# Designing a minibinder against a phage tail protein

The target is a phage tail protein from bacteria.

Target sequence: MKPLLVRELPTFLKRFGNFVDGELRHAEVVSPTVIKITIAGQDSARGFDWLTIELELSGVSDARLTDNSKLLHVDMSDGINIVFEENSFAFGIGNNHNISGIKNATTFIISSSIKYKEGSF

Starting binder: MKVEKIYEGRRKTVIVQLDPGDDTDELAAEINRVLNEEADELRIYIDKRGRVVEDHLLKPGFEHN

The two are predicted to dock like this:
Amino acid sequence: MKPLLVRELPTFLKRFGNFVDGELRHAEVVSPTVIKITIAGQDSARGFDWLTIELELSGVSDARLTDNSKLLHVDMSDGINIVFEENSFAFGIGNNHNISGIKNATTFIISSSIKYKEGSF
Amino acid sequence: MKVEKIYEGRRKTVIVQLDPGDDTDELAAEINRVLNEEADELRIYIDKRGRVVEDHLLKPGFEHN
């Protein structure tokens, strides 16, 4: 997996269009402080081909996860956001712009680091 | 480690509060089982020295298990 750097966040999100109209595919608790999230979306760098992105969020201090059997009910019309604030990454579903807003999301994860890997759709 | 099970309307929420040292493979396996088989929502957080953040986790009228 490749580390997702703070300075790369805008470019990363733009490449995948913030995963707007994407699909939250899977969540796995790898350890109590390490979570993997799999998201399907379109890659603007590859002609908007569909792919998956696996995010590995490490040093998790707070998270809210939805039952994997109910992920199709998660509203992806506003995609995701990832911000870096208070010395942490905050990942959340929806168009929230800060850590306190992201913590209101139906799915969110606060972590010290993020890695990512491209996968097949 | 503290585990609470809360009903909010028709949803079952499982809340896992971690202490330092609760990072084990056995716990990860159980948390994944809960996420996939038992809960509608799973909350995981670390609070210093075991403090419980009560007000936003529990609402009036919730049945606490």

All structures and binding effects described here are computed predictions, and none has been measured.

## The binder's helix and pairing strand

Problem: Binder Leu35, in the helix, rests against target Leu65. Binder Arg43, in the third strand, forms a salt bridge with target Asp62 and lies against Arg64 and Phe108. What do Leu35→Arg and Arg43→Val do together?

Solution: They are predicted to weaken binding greatly, and no reliable complex emerges. Putting charge on a hydrophobic patch and losing a salt bridge could both contribute. The starting design remains the baseline.

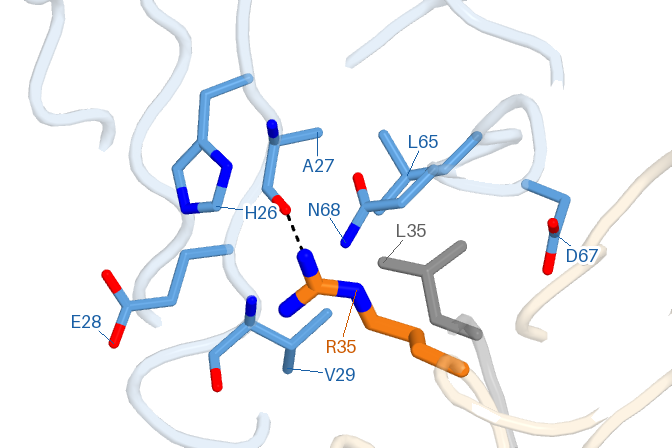
Leu35→Arg near target Leu65, Asp67 and Asn68, with the old side chain gray, the new one orange and target residues blue. Here and below, any dashes link polar atoms that lie close in one sampled model; only those that persist from model to model count as bonds in the text.

Problem: What if Leu35→Tyr alone changes that contact with target Leu65?

Solution: Expected affinity is about the same, so leucine stays. Tyrosine keeps Leu65, reaches target Ala27, Thr66, Asp67 and Asn68, and hydrogen-bonds to the Thr66 backbone. Binder Arg43 gains a bond to target Ala63 but leaves Phe108, so gains and losses may cancel.

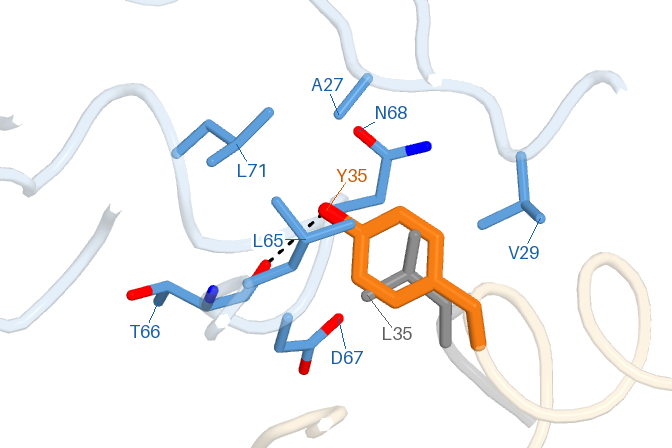
Leu35→Tyr among target Ala27, Leu65, Thr66 and Asn68.

Problem: Binder Leu42 and Ile46 touch target Leu65 and Ser61, respectively, and pair with them through backbone hydrogen bonds. How does a mutant with Leu42→Pro and Ile46→Val fare?

Solution: It is far inferior by the score, has no dependable placement and is dropped. Proline lacks an amide hydrogen and probably disrupts strand pairing, although the valine's share is unknown.

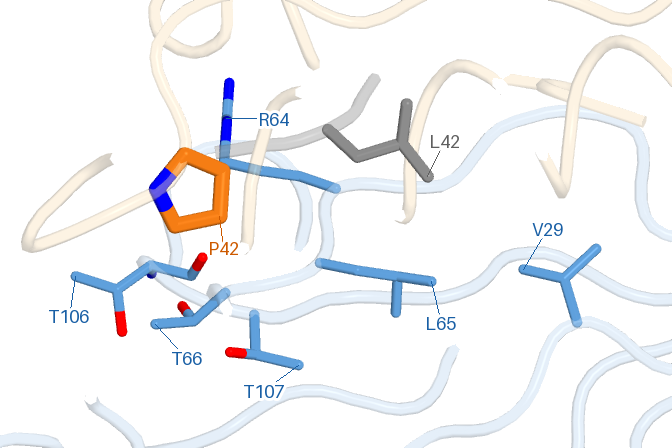
Leu42→Pro laid onto the baseline pose, near target Arg64, Leu65 and Thr66.

Problem: What follows from Leu42→His, against target Leu65, combined with Arg43→Lys, at the salt bridge to target Asp62?

Solution: A large reduction in affinity is expected, and neither is kept. The binding mode is uncertain. Histidine may be too polar for Leu65, and lysine may poorly imitate arginine's broad, flat tip.

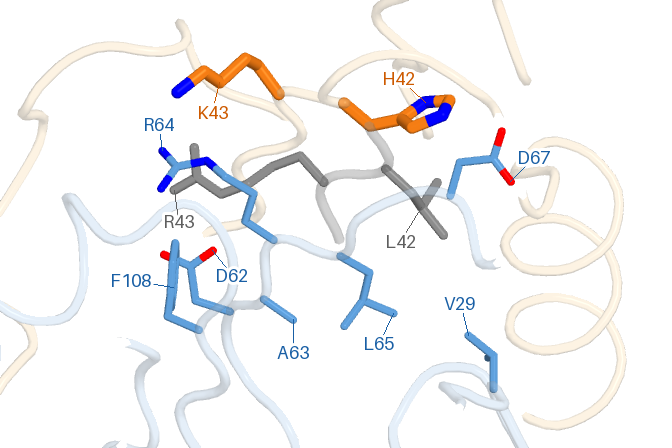
Leu42→His and Arg43→Lys laid onto the baseline pose, near target Asp62, Arg64, Leu65 and Phe108.

## The helix and the loop before it

Problem: Binder Ala28 sits in the helix against target Ser31. What does Ala28→Thr change?

Solution: Predicted binding hardly moves, and the baseline stands. Threonine still touches Ser31, while binder Asp23 trades its hydrogen bond to that serine for contact with target Pro32. The site appears to accommodate threonine without rewarding it.

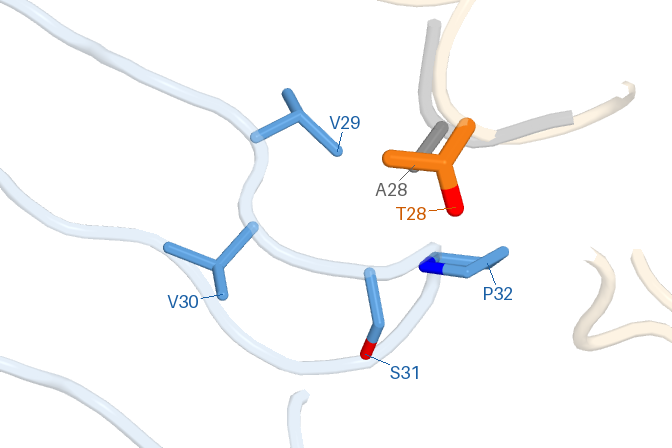
Ala28→Thr beside target Val30, Ser31 and Pro32.

Problem: How about Ala28→Val, facing target Ser31, together with Arg43→Lys, facing target Asp62, Arg64 and Phe108?

Solution: This pair is predicted to weaken binding and is set aside. With no trustworthy structure, the cause could be valine's lack of a hydroxyl beside serine, the loss of arginine's packing, or both.

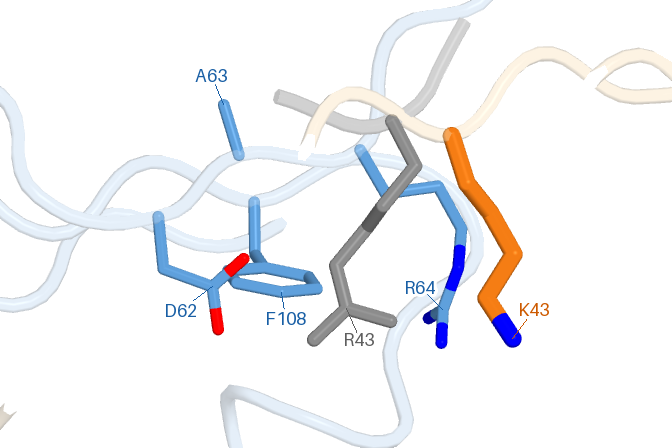
Arg43→Lys near target Asp62, Arg64 and Phe108.

Problem: Binder Asp22 in the loop and Leu27 in the helix only graze target Pro32. What happens with Asp22→Lys and Leu27→Gly?

Solution: The mutant is inferior by the score and is discarded. Its placement is unclear, and such faint contacts explain little. Glycine may destabilize the helix, or the charge reversal may disturb the loop.

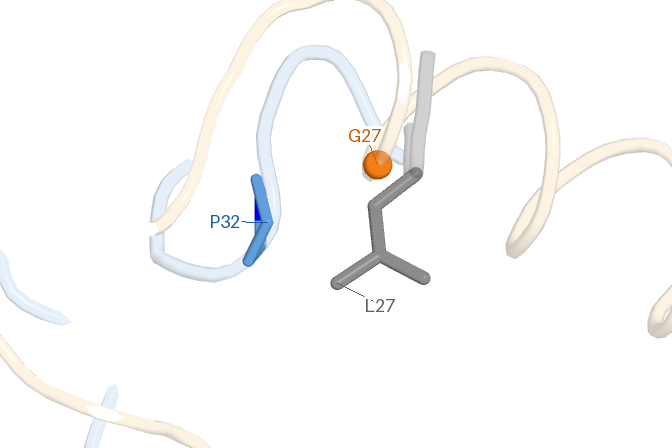
Leu27→Gly near target Pro32.

Problem: Binder Asn32, in the helix, lies against target Val29 and hydrogen-bonds to its backbone. What is the effect of Asn32→Val?

Solution: It is expected to reduce affinity, so asparagine stays. No clear pose results, plausibly because valine's side chain cannot supply that hydrogen bond.

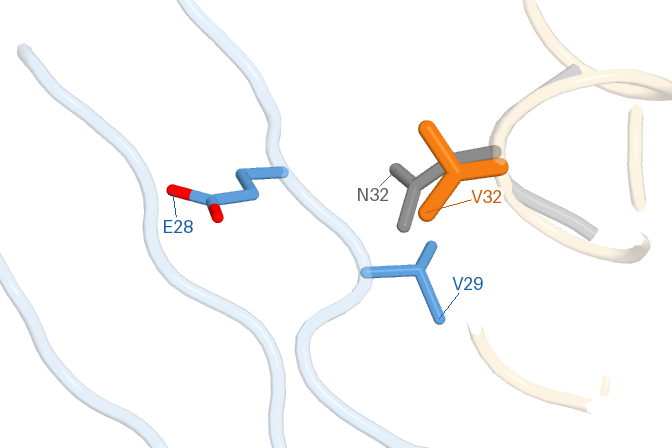
Asn32→Val beside target Glu28 and Val29.

Problem: Binder Glu38, late in the helix, has no lasting contact with the target. What does Glu38→Gln do?

Solution: The substitution is predicted to weaken binding, leaves the complex uncertain and is rejected. Interface contacts do not explain this result.

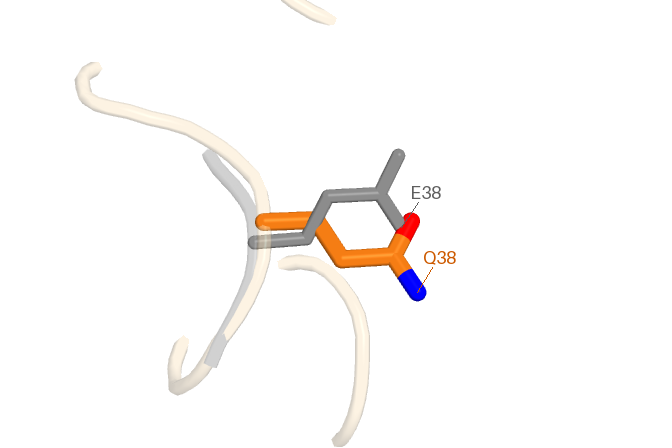
Glu38→Gln, with no target residue close enough to draw.

Problem: Binder Thr24, in the loop, just brushes target Pro32. How does Thr24→Ile compare with the baseline?

Solution: By the score it is inferior, and threonine remains. The mutant cannot be placed reliably. Perhaps the loop needs a small polar residue for its shape, but the contacts offer no clear reason.

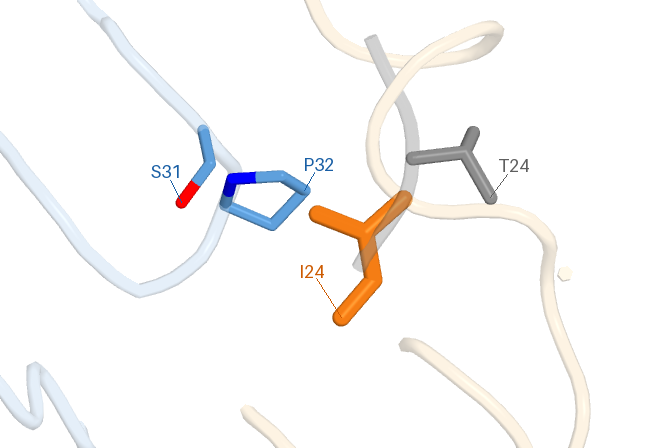
Thr24→Ile near target Ser31 and Pro32.

## The helix and its junction with the strand

Problem: Binder Asp40 pairs its backbone with target Asp67, close to that residue's like charge, and forms a salt bridge with target Lys70. Binder Ala28 touches target Ser31. What comes of Ala28→Thr with Asp40→Glu?

Solution: The pair is predicted to strengthen binding and becomes the baseline. Thr28 keeps Ser31, and Glu40 keeps the backbone pairing but loses both the like-charge approach and the salt bridge. Binder Leu35 gains a backbone bond with target Asn68, and contacts around target Pro32 rearrange. Since Ala28→Thr alone was neutral, glutamate probably makes the difference, at least alongside Thr28, perhaps by easing repulsion from Asp67.

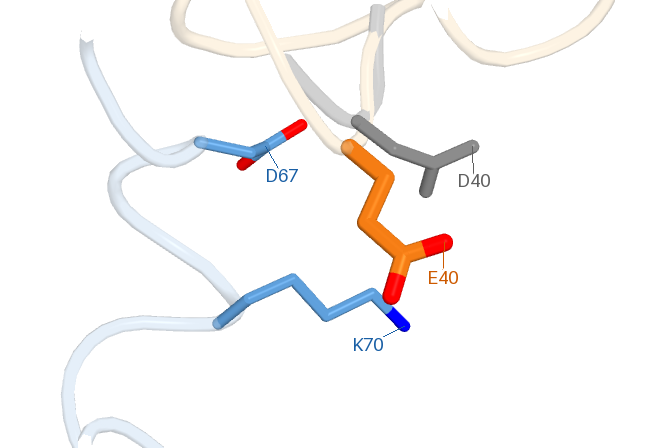
Asp40→Glu beside target Asp67 and Lys70.

Problem: Binder Leu35 now touches target Ala27 and Leu65 and bonds to the Asn68 backbone, while binder Arg43 still bridges to target Asp62. What do Leu35→Thr and Arg43→Lys bring?

Solution: They are expected to reduce affinity sharply and are not carried forward. No convincing complex forms. Threonine may be too short to cover Leu65, though every mutant containing Lys43 has also lost ground.

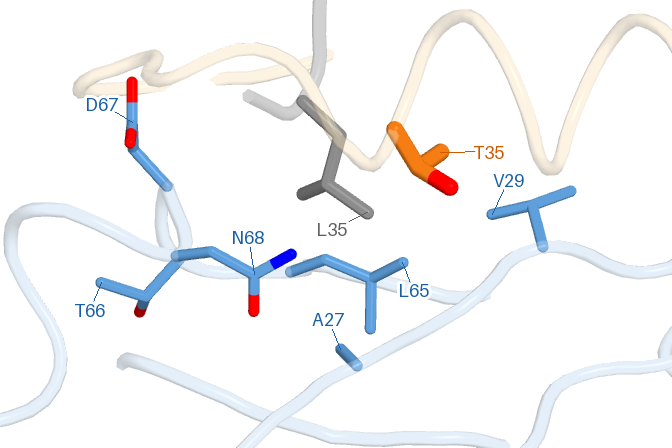
Leu35→Thr laid onto the baseline pose, near target Ala27, Leu65 and Asn68.

Problem: With binder Leu35 against target Ala27 and Leu65, what does Leu35→Tyr do on this baseline?

Solution: Here it is predicted to weaken binding greatly, leaving the pose unresolved, and leucine is retained. The same substitution was neutral earlier. Thr28 and Glu40 may have seated the helix so that the ring no longer fits, a reminder that tolerance depends on context.

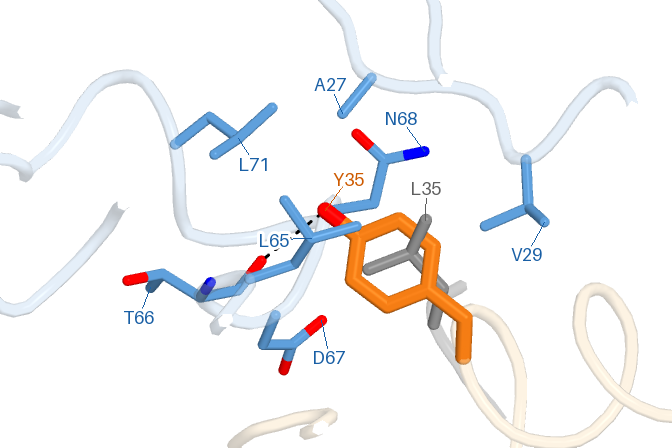
Leu35→Tyr near target Ala27, Leu65, Asp67 and Asn68.

## Side chains along the strands and helix

Problem: Binder Tyr45, in the pairing strand, leans on target Asp62. How does Tyr45→Met fare?

Solution: It is about level by the score, so the baseline keeps tyrosine. The pose shifts, and methionine only skims target Ser61 and Asp62, suggesting that the ring's contact is dispensable.

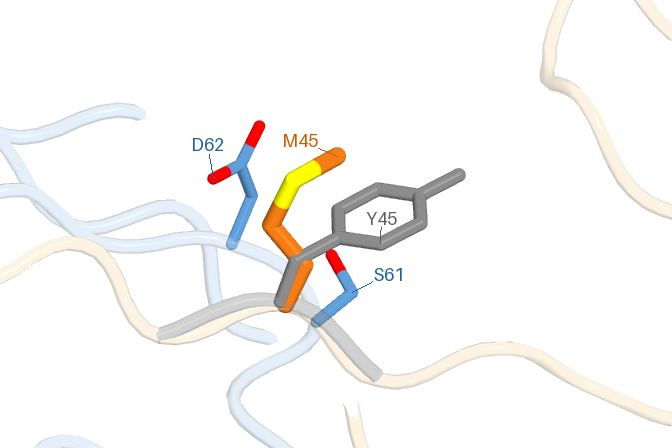
Tyr45→Met beside target Ser61 and Asp62.

Problem: Binder Thr28 touches target Ser31, and binder Glu40 pairs with the backbone of target Asp67. What results from Thr28→Ser and Glu40→Asp?

Solution: The mutant is far inferior by the score, lacks a settled pose and is dropped. Aspartate may restore the repulsion from Asp67, and serine may support the helix or its packing less well. The two effects cannot be separated.

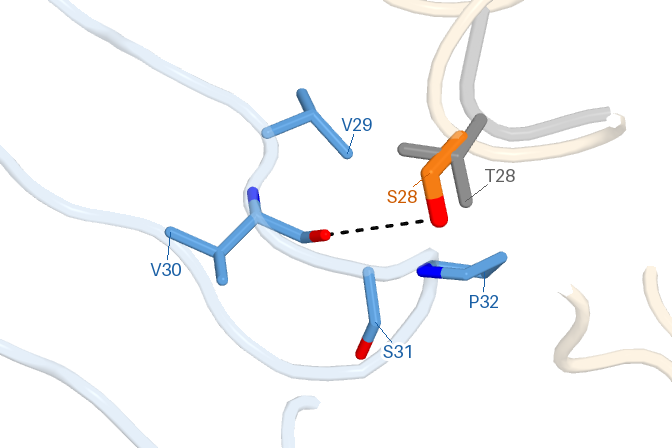
Thr28→Ser near target Val30, Ser31 and Pro32.

Problem: Binder Asn36, in the helix, hydrogen-bonds to target Asn68. What if Asn36→Ser accompanies Thr28→Met, at the contact with target Ser31?

Solution: Together they are predicted to weaken binding severely, and the baseline holds. No firm placement is found. Methionine could crowd a close approach, while serine could fall short of Asn68.

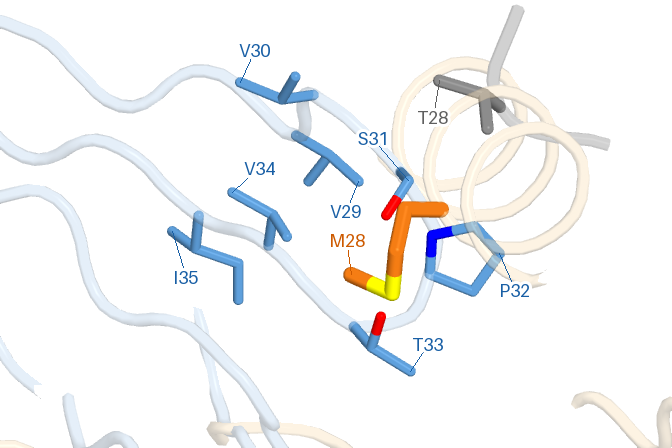
Thr28→Met laid onto the baseline pose, near target Val29, Ser31, Pro32 and Ile35.

Problem: Binder Ile44 touches target Val29 and pairs with the Ala63 backbone, next to binder Arg43 and its salt bridge to target Asp62. What do Arg43→Tyr and Ile44→Trp do?

Solution: They are expected to reduce affinity and are not adopted. Tyr43 lies against target Asp62, Ala63, Arg64 and Phe108, without the salt bridge. Trp44 keeps isoleucine's contacts, adds target Ile35 and Leu65, and hydrogen-bonds to the Pro32 backbone. However, binder Asn32, Leu35 and Ile46 each lose some packing. The bulky rings may gain contacts at their neighbours' expense.

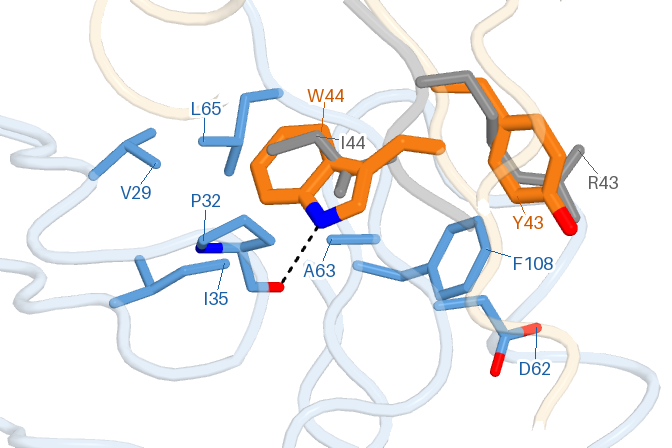
Arg43→Tyr and Ile44→Trp among target Val29, Pro32, Ile35, Asp62 and Phe108.

Problem: What happens when Asn36→Glu alters the binder's hydrogen bond to target Asn68?

Solution: Weaker binding is predicted, so asparagine stays. Glutamate still bonds to Asn68 and also rests against it, but binder Glu40 loses its backbone pairing with target Asp67. Extra negative charge near Asp67 may push this end of the strand away.

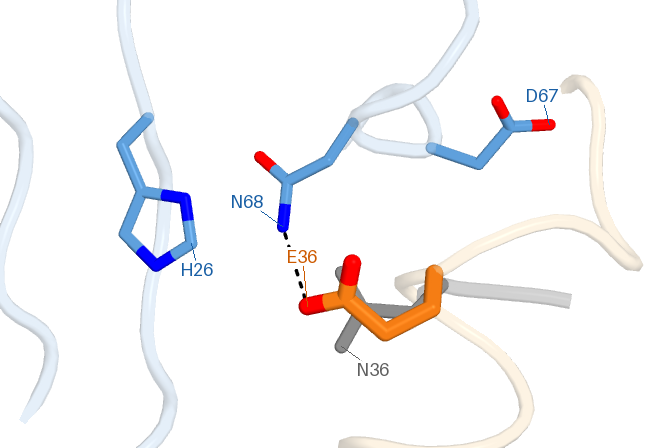
Asn36→Glu near target His26, Asp67 and Asn68.

Problem: Binder Glu54, in the fourth strand, makes no consistent contact with the target. What does Glu54→Phe do?

Solution: It is expected to enhance affinity greatly, and this mutant becomes the baseline. The pose shifts, with Phe54 and binder Leu18 settling against target Pro32. Binder Leu35 reaches target Asp67, and binder Arg43 bonds to the backbone of target Ala63, while some helix contacts are lost. Aromatic rings stack well on proline, which probably underlies the gain.

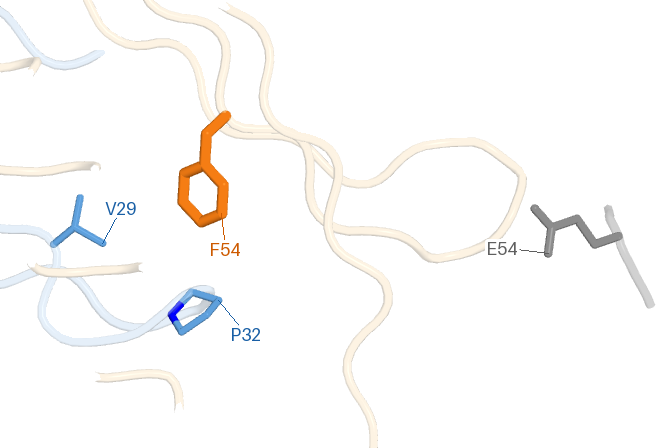
Glu54→Phe near target Val29 and Pro32, with the old binder laid onto the new pose.

## The whole interface

The best design carries Ala28→Thr, Asp40→Glu and Glu54→Phe. It is far superior to the start by the score, and its interface is modelled with confidence.

Final binder: MKVEKIYEGRRKTVIVQLDPGDDTDELTAEINRVLNEEAEELRIYIDKRGRVVFDHLLKPGFEHN

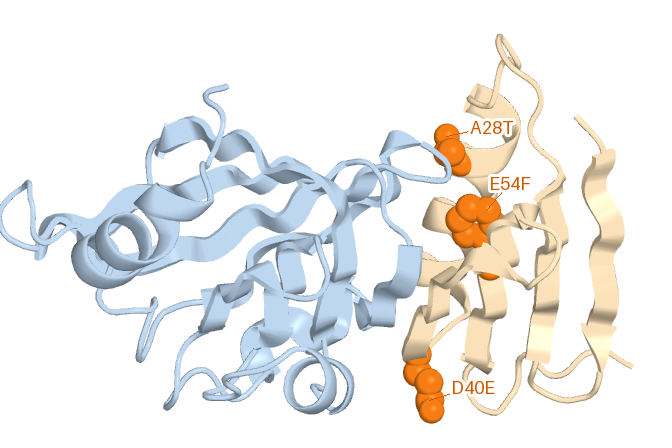
The final complex, with the target pale blue, the binder pale orange and the side chains that differ from the start as orange spheres.

The predictions favor a binder strand whose backbone at positions 40, 42, 44 and 46 pairs with target Asp67, Leu65, Ala63 and Ser61. Glutamate appears preferable at 40, with medium-sized aliphatic side chains at the others. Between them, binder Glu41 and Arg43 complement the charges of target Arg64 and Asp62, while position 45 accepts tyrosine or methionine.

In the binder's helix, they favor alanine or threonine at 28, leucine at 35 against target Leu65, and asparagines at 32 and 36 to hydrogen-bond with target Val29 and Asn68. Target Pro32 is best served by a hydrophobic cover, here Phe54 with help from binder Leu18, Thr24, Thr28 and Val52.

They disfavor valine at binder position 32, glutamate at 36, isoleucine at 24, glutamine at 38, and tyrosine at 35 once Thr28 and Glu40 are present. Proline or histidine at 42, tryptophan at 44, glycine in the helix and replacements for Arg43 also look worth avoiding, although each was tried only alongside another substitution.